Substitutions in a minibinder for NADPH-dependent 7-cyano-7-deazaguanine reductase

The starting design is an 81-residue minibinder that lays one of its strands alongside a strand of its target, NADPH-dependent 7-cyano-7-deazaguanine reductase from Actinomycetota.

Target sequence: MDTEPNVDKSATSIVDQHAKLTVLGSTVRESIEHVEVFPAPANVDIVRFTTDELSSMCPVTKQPDLSHVVIEYQPLDWCVESKSLKLYLWNFRDRAVFAEALAAEIAGEIMHSAKPRKVTVTLTQRPRGGIEVQAVASLGG

Starting design: KPKKKDDGDGSPNSVVLVVIRYDFLLGGLPMIVIVPIFIFGDYTYDDIAEYVKILIDFFKKWLKKNGVKSAIIEVEMEKLN

The binder's second strand pairs backbone to backbone through I32, I34, P36 and F38 with target S138, V136, Q134 and E132. The following loop meets target G129, G130 and I131, while the binder's helix rests against target F98 and the helix beginning at E100. All structures and changes in binding here are computed, not measured. Each variant is made from the template, the best design up to that point, and compared with it.

1. Binder P30 grazes target S138 to G140, binder F40 lies on target G130, and binder F58 covers target P59, V97 and F98. Is P30V/F40W/F58I harmful or helpful to the complex? Prediction: Helpful, and this variant becomes the template. The larger W40 keeps the backbone bond to target G130 and also reaches P127, I131 and E132. Binder V30 sits much as proline did, I58 touches only target F98, and binder F24 and L26 lose their packing. The broader ring and a better strand former at position 30 may outweigh those losses.

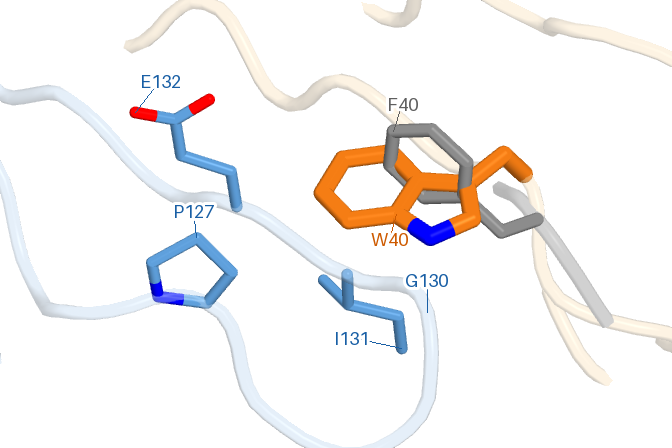
F40W with the old binder laid onto the new pose, showing the old side chain in gray, the new in orange, and target P127, G130, I131 and E132 in blue. These views use one predicted model apiece and draw its polar contacts as dashes; the discussion ignores those that don't recur across predictions.

2. L55, in the binder's helix, leans on target F98. Is L55R likely to gain or lose affinity? Prediction: Likely to lose a great deal. No reliable bound arrangement emerges, so there are no new contacts to read. Arginine's bulky charged end may fit poorly where the helix meets the target.

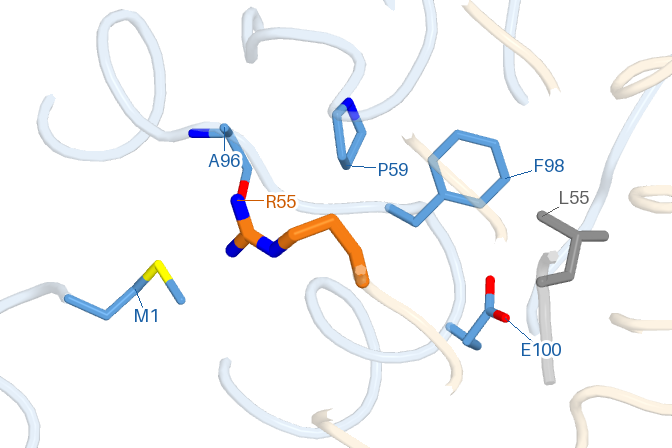
L55R laid onto the template's pose, near target P59, F98 and E100.

3. Binder F38 pairs with the backbone of target E132, and binder Y51 rests on target I131. Does F38S/Y51R affect how the binder binds? Prediction: It seems to; binding weakens. Both contacts persist, so they do not explain the loss. Arginine may be a poorer partner than an aromatic ring for the nonpolar isoleucine.

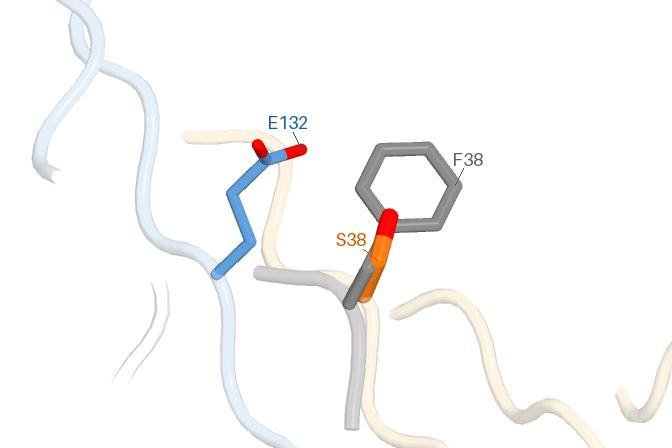
F38S beside target E132.

4. Binder loop residues S11 and D42 have no lasting contact with the target, and V30 only brushes target S138 to G140. Does S11D/V30P/D42R retain less affinity than the template? Prediction: Yes, far less. The new residues add no contacts. Binder Y43 now touches target G130, but binder G41 loses its backbone bond there. Proline in the pairing strand is a plausible cause, though this variant cannot separate the three substitutions.

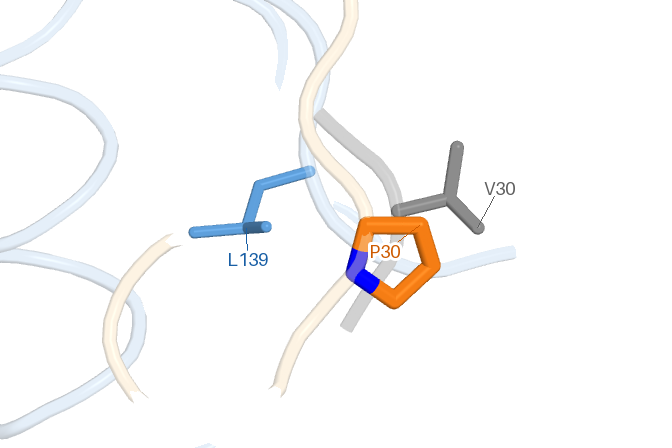
V30P near target L139.

5. Binder L29 sits against target M111 and L139, and binder I32 pairs with target S138. Binder Y43 bonds to the backbone of target G129 and touches G129 and I131. Does L29F/I32P/Y43H make this a weaker binder? Prediction: Yes, much weaker. The new residues keep most of those contacts, but binder W40 leaves target I131 and binder G41 loses its bond to target G130. Although P32 still bonds to target S138, proline has no amide hydrogen to donate and may strain the pairing.

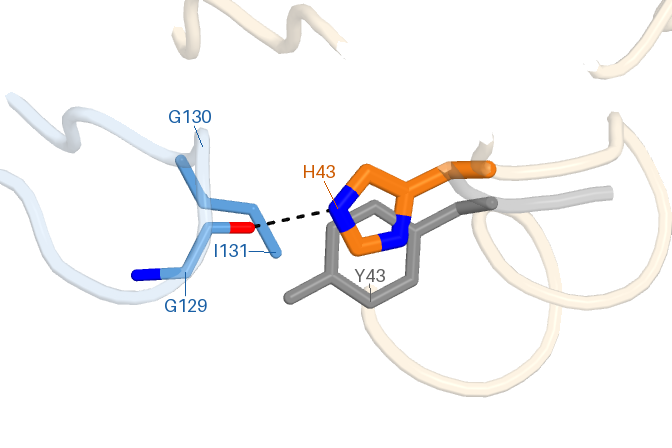
Y43H beside target G129, G130 and I131.

6. Binder V30, early in the second strand, makes only glancing contact with target S138 to G140. Does V30P alone leave binding intact? Prediction: No, it impairs binding severely. Binder P30 still hardly meets the target, yet distant W40 loses target P127 and I131, while binder F24 and M31 gain contacts. Proline probably changes how the whole strand sits. This reversal suggests that valine contributed to the predicted gain in variant 1.

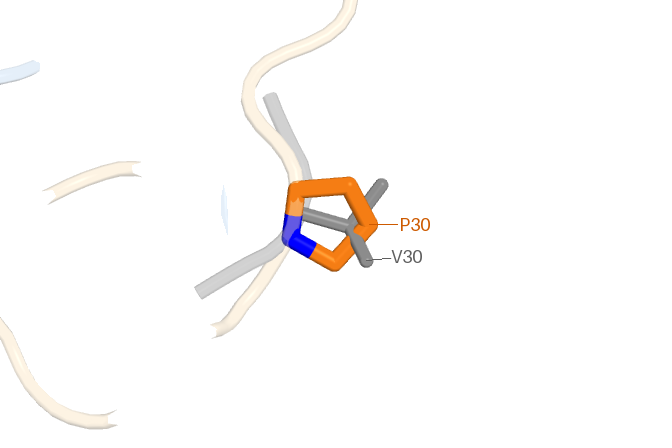
V30P, with no target residue close enough to be drawn.

7. Binder L26 skims target L139, F38 pairs with target E132, and W40 spreads over target P127 and G130 to E132. Is L26F/F38E/W40Y harmful or helpful to the complex? Prediction: Very harmful. The binder shifts, and F26 reaches target G108. Binder E38 brings a negative charge close to target E132, while Y40 holds only target G130. Charge repulsion and the smaller ring may both contribute.

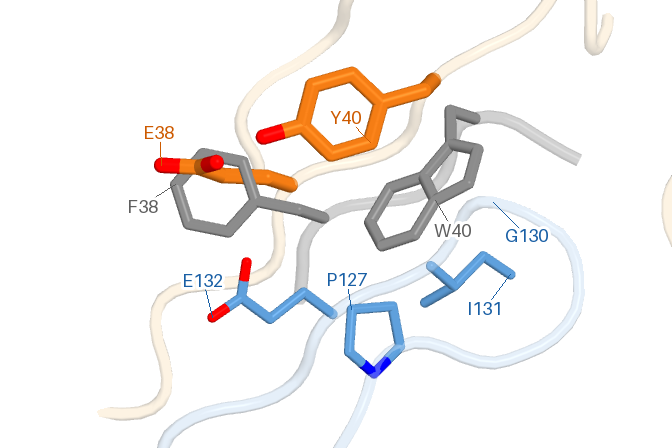
W40Y and F38E with target P127, G130, I131 and E132.

8. Binder M31 lies against target A104 and L139, and F38 bonds to the backbone of target E132. Is M31F/F38V likely to gain or lose affinity? Prediction: Likely to lose it heavily. The variant finds no convincing position on the target. Valine generally suits strands, so suspicion falls on the rigid ring at position 31, which may not fit where flexible methionine does.

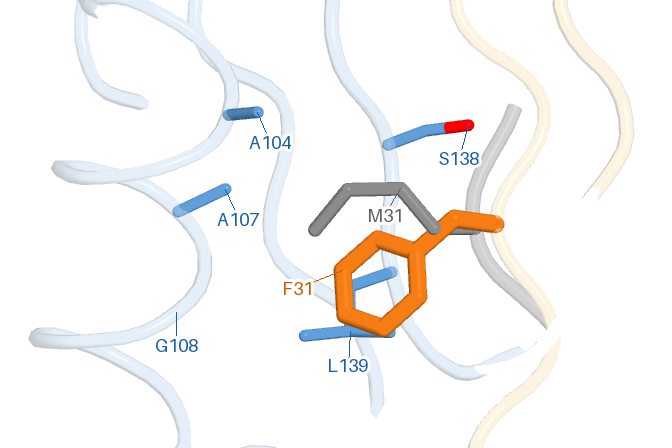
M31F laid onto the template's pose, among target A104, A107, G108 and L139.

9. Binder I39 contacts target I131, while G27 in a binder loop and K65 in its helix have no regular target partner. Does G27I/I39F/K65Y affect binding? Prediction: It seems to; binding weakens sharply. The modelled complex is too uncertain to interpret. Crowding at position 39 and the loss of a flexible loop glycine are both possible causes.

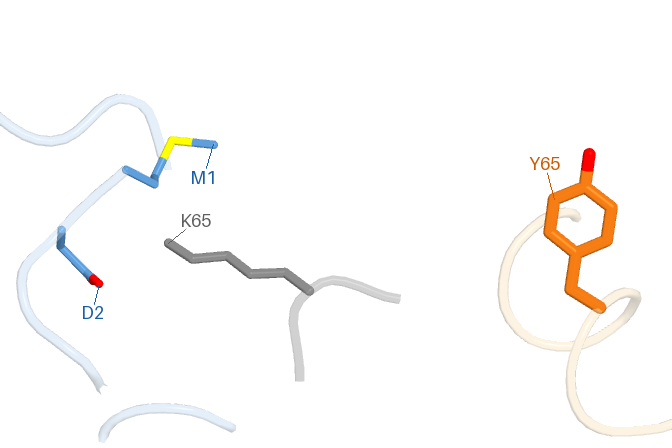
K65Y laid onto the template's pose, near target M1 and D2.

10. Binder P36, in the pairing strand, touches target Q134 and bonds to its backbone. Does P36T retain less affinity than the template? Prediction: No, it holds more, and becomes the new template. T36 keeps the backbone bond and gives up the packing, so added contact is not the explanation. Threonine's branched side chain and free amide hydrogen probably favor a more regular strand.

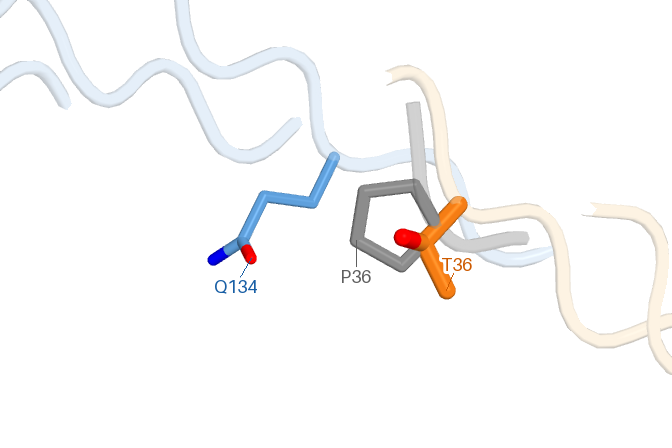
P36T beside target Q134.

11. Binder Y22 lightly touches target E100, V30 grazes target S138 to G140, and F59 presses on target E100, A101 and A104. Does Y22R/V30T/F59Y make this a weaker binder? Prediction: Yes, far weaker. Binder R22 and T30 remain marginal contacts, Y59 keeps only target E100, and binder W40 loses target P127 and I131. The added hydroxyl at position 59 may suit the target's alanines poorly, though the other substitutions could matter as much.

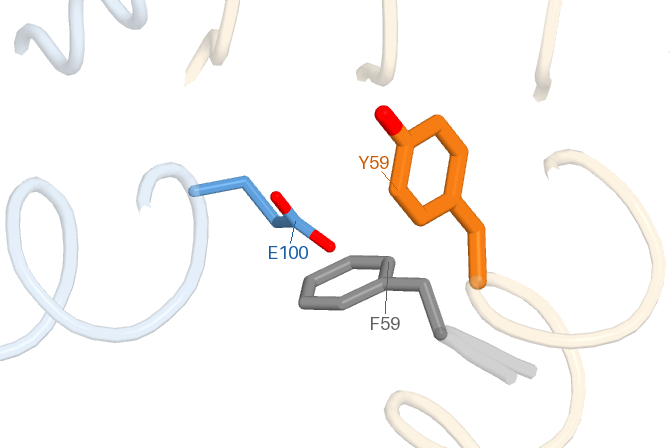
F59Y beside target E100, with the old binder laid onto the new pose.

12. Binder M31 contacts target A104 and L139, V33 contacts target E100 and A137, and I34 pairs with target V136. Does M31K/V33S/I34Q leave binding intact? Prediction: No, it impairs binding greatly. No dependable placement results. Making this stretch polar probably removes the greasy surface that fits between the target's strand and helix.

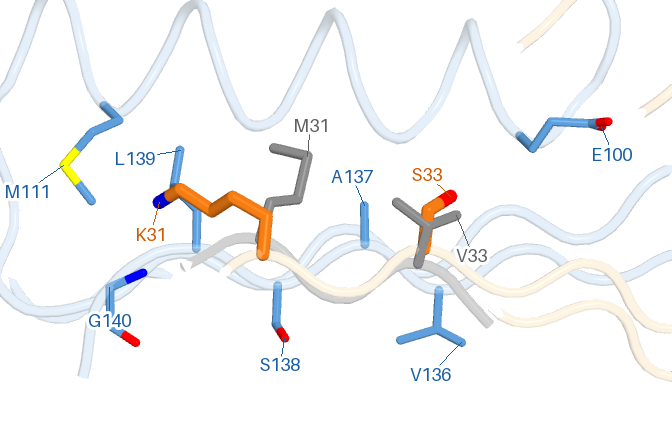
M31K and V33S laid onto the template's pose, near target E100, M111, A137 and L139.

13. In the template that now carries T36, binder L55 still rests on target F98. Is L55R harmful or helpful here? Prediction: Strongly harmful. As in variant 2, the binder cannot be placed with any certainty. The change in the strand apparently does not offset the cost of arginine in the helix.

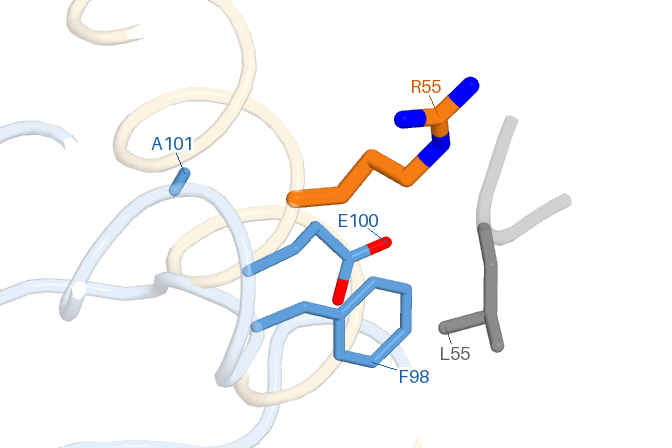
L55R laid onto the template's pose, near target F98, E100 and A101.

14. Binder I37 touches target V133, W40 covers target P127 and G130 to E132, and Y43 engages target G129 and I131. Is I37L/W40K/Y43K likely to gain or lose affinity? Prediction: Likely to lose affinity. Binder L37 and K43 preserve their contacts, but K40 keeps only the backbone bond to target G130, and binder G41 loses its own. The missing tryptophan surface is a likely contributor.

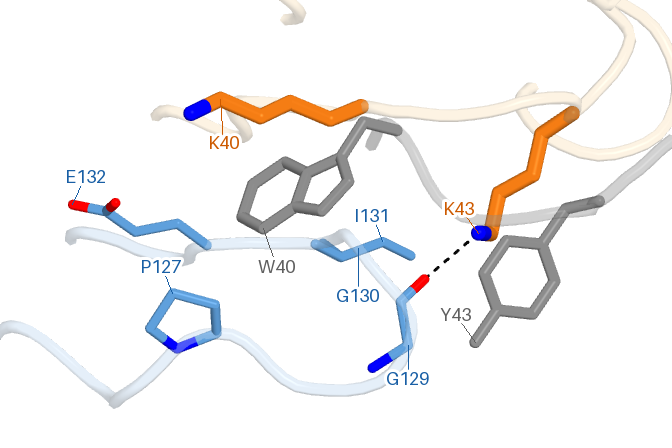
W40K and Y43K with target P127 and G129 to E132.

15. Binder F38 meets target E132 through the backbone. Does F38N affect how the binder binds? Prediction: It doesn't appear to, and the template keeps F38. Asparagine makes the same backbone bond, which suggests that the ring adds little here. It also hints that Y51R mattered more than F38S in variant 3.

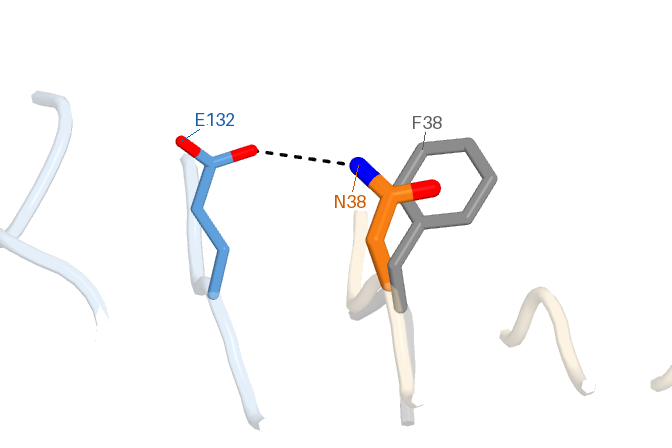
F38N beside target E132.

16. Binder V19, in the first strand, has no consistent target contact, while T36 and F38 pair with target Q134 and E132. Does V19I/T36P/F38K retain less affinity than the template? Prediction: Yes, it retains less. Both backbone bonds survive, but K38 forms no salt bridge with target E132. Binder F24 gains packing as L29 and W40 lose some. Given variant 10, the returning proline is the likeliest cause.

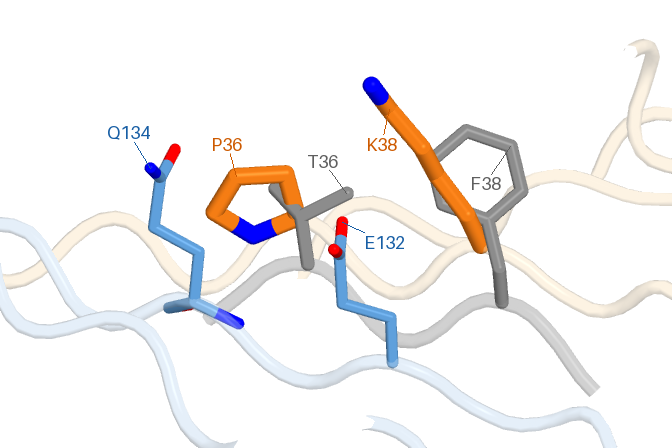
T36P and F38K beside target E132 and Q134.

17. Binder K1 makes no stable contact with the target, and I58 touches only target F98. Does K1N/I58F make this a weaker binder? Prediction: No, a stronger one, and it becomes the template. Binder F58 spans target P59, V97, F98 and A101, and binder V30 gains a backbone bond to target G140. Since N1 remains unengaged, the ring filling this nonpolar patch is the more plausible cause, though it is not tested alone.

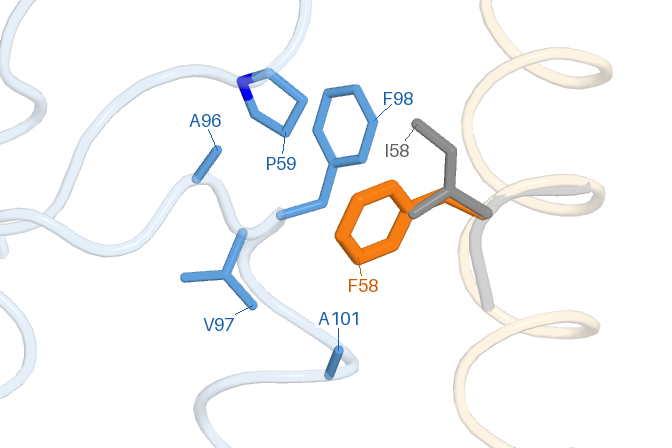
I58F among target P59, V97, F98 and A101.

18. Binder L55 lies against target F98, now with binder F58 one helical turn away. Does L55K leave binding intact? Prediction: Yes, essentially untouched, and the template keeps L55. Lysine maintains the contact with target F98 and adds a salt bridge to target E100. Positive charge alone therefore seems not to explain the arginine results. Lysine's slimmer end may fit better, or binder F58 may make the site more tolerant.

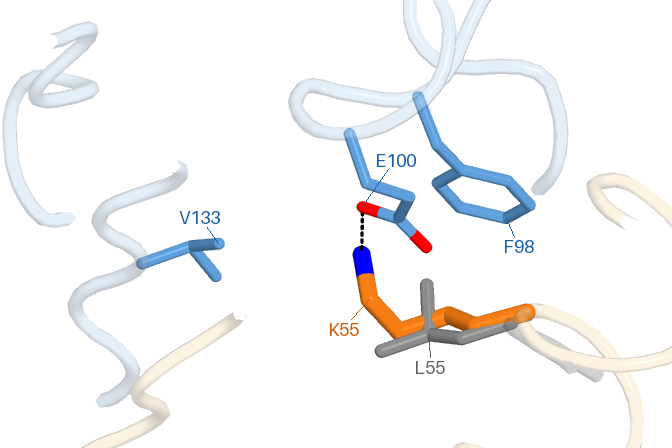
L55K with target F98, E100 and V133.

19. Binder F38 pairs with target E132, L55 touches target F98, and F59 covers target E100, A101 and A104. Is F38W/L55V/F59E harmful or helpful to the complex? Prediction: Harmful. Binder W38 adds packing against target E132 and Q134, and V55 still reaches target F98. However, E59 trades the ring's contacts for a negative charge near target E100, which probably outweighs any benefit. Binder V30 also loses its bond to target G140.

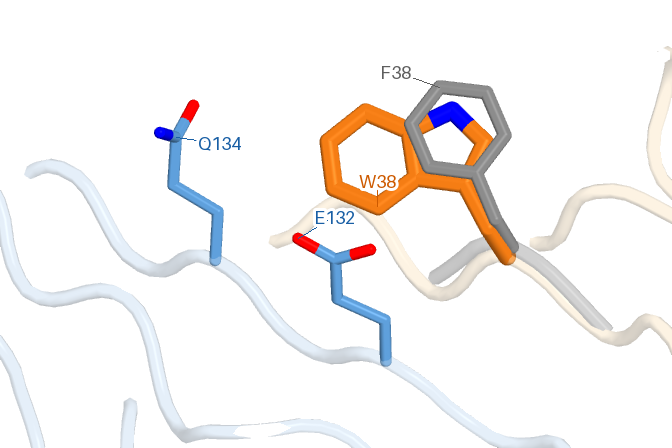
F38W beside target E132 and Q134.

The best design overall is variant 17, which differs from the start by K1N/P30V/P36T/F40W. It is predicted to bind far better than the starting design, and its interface is modelled with confidence.

Final design: NPKKKDDGDGSPNSVVLVVIRYDFLLGGLVMIVIVTIFIWGDYTYDDIAEYVKILIDFFKKWLKKNGVKSAIIEVEMEKLN

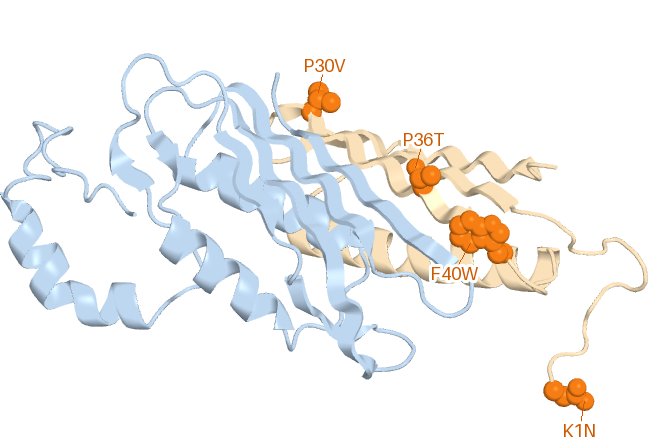
The whole final complex, with the target in pale blue, the binder in pale orange and the side chains that differ from the start as orange spheres.

The predictions favor a regular binder strand, with positions 30, 32, 34, 36 and 38 bonding to the backbone of target G140, S138, V136, Q134 and E132. Valine at 30 and threonine at 36 each do better than proline, while position 38 accepts asparagine as readily as phenylalanine. Nonpolar binder side chains at 29, 31, 33, 35, 37 and 39 line the target's strand and neighboring helix.

Aromatic residues appear to suit the patches around this strand. In the binder's loop, W40 and Y43 cover target G129 to E132. In its helix, F58 fills the patch around target F98, while F59 and W62 lie on target A101 and A104. Binder position 55 takes leucine or, at least alongside F58, lysine.

The predictions argue most directly against proline in the pairing strand and arginine at binder position 55. With less certainty, because these substitutions came in groups, they also disfavor acidic residues at 38 and 59 facing target E132 and E100, polar residues at 31 and 33, phenylalanine at 31 or 39, and smaller replacements for W40.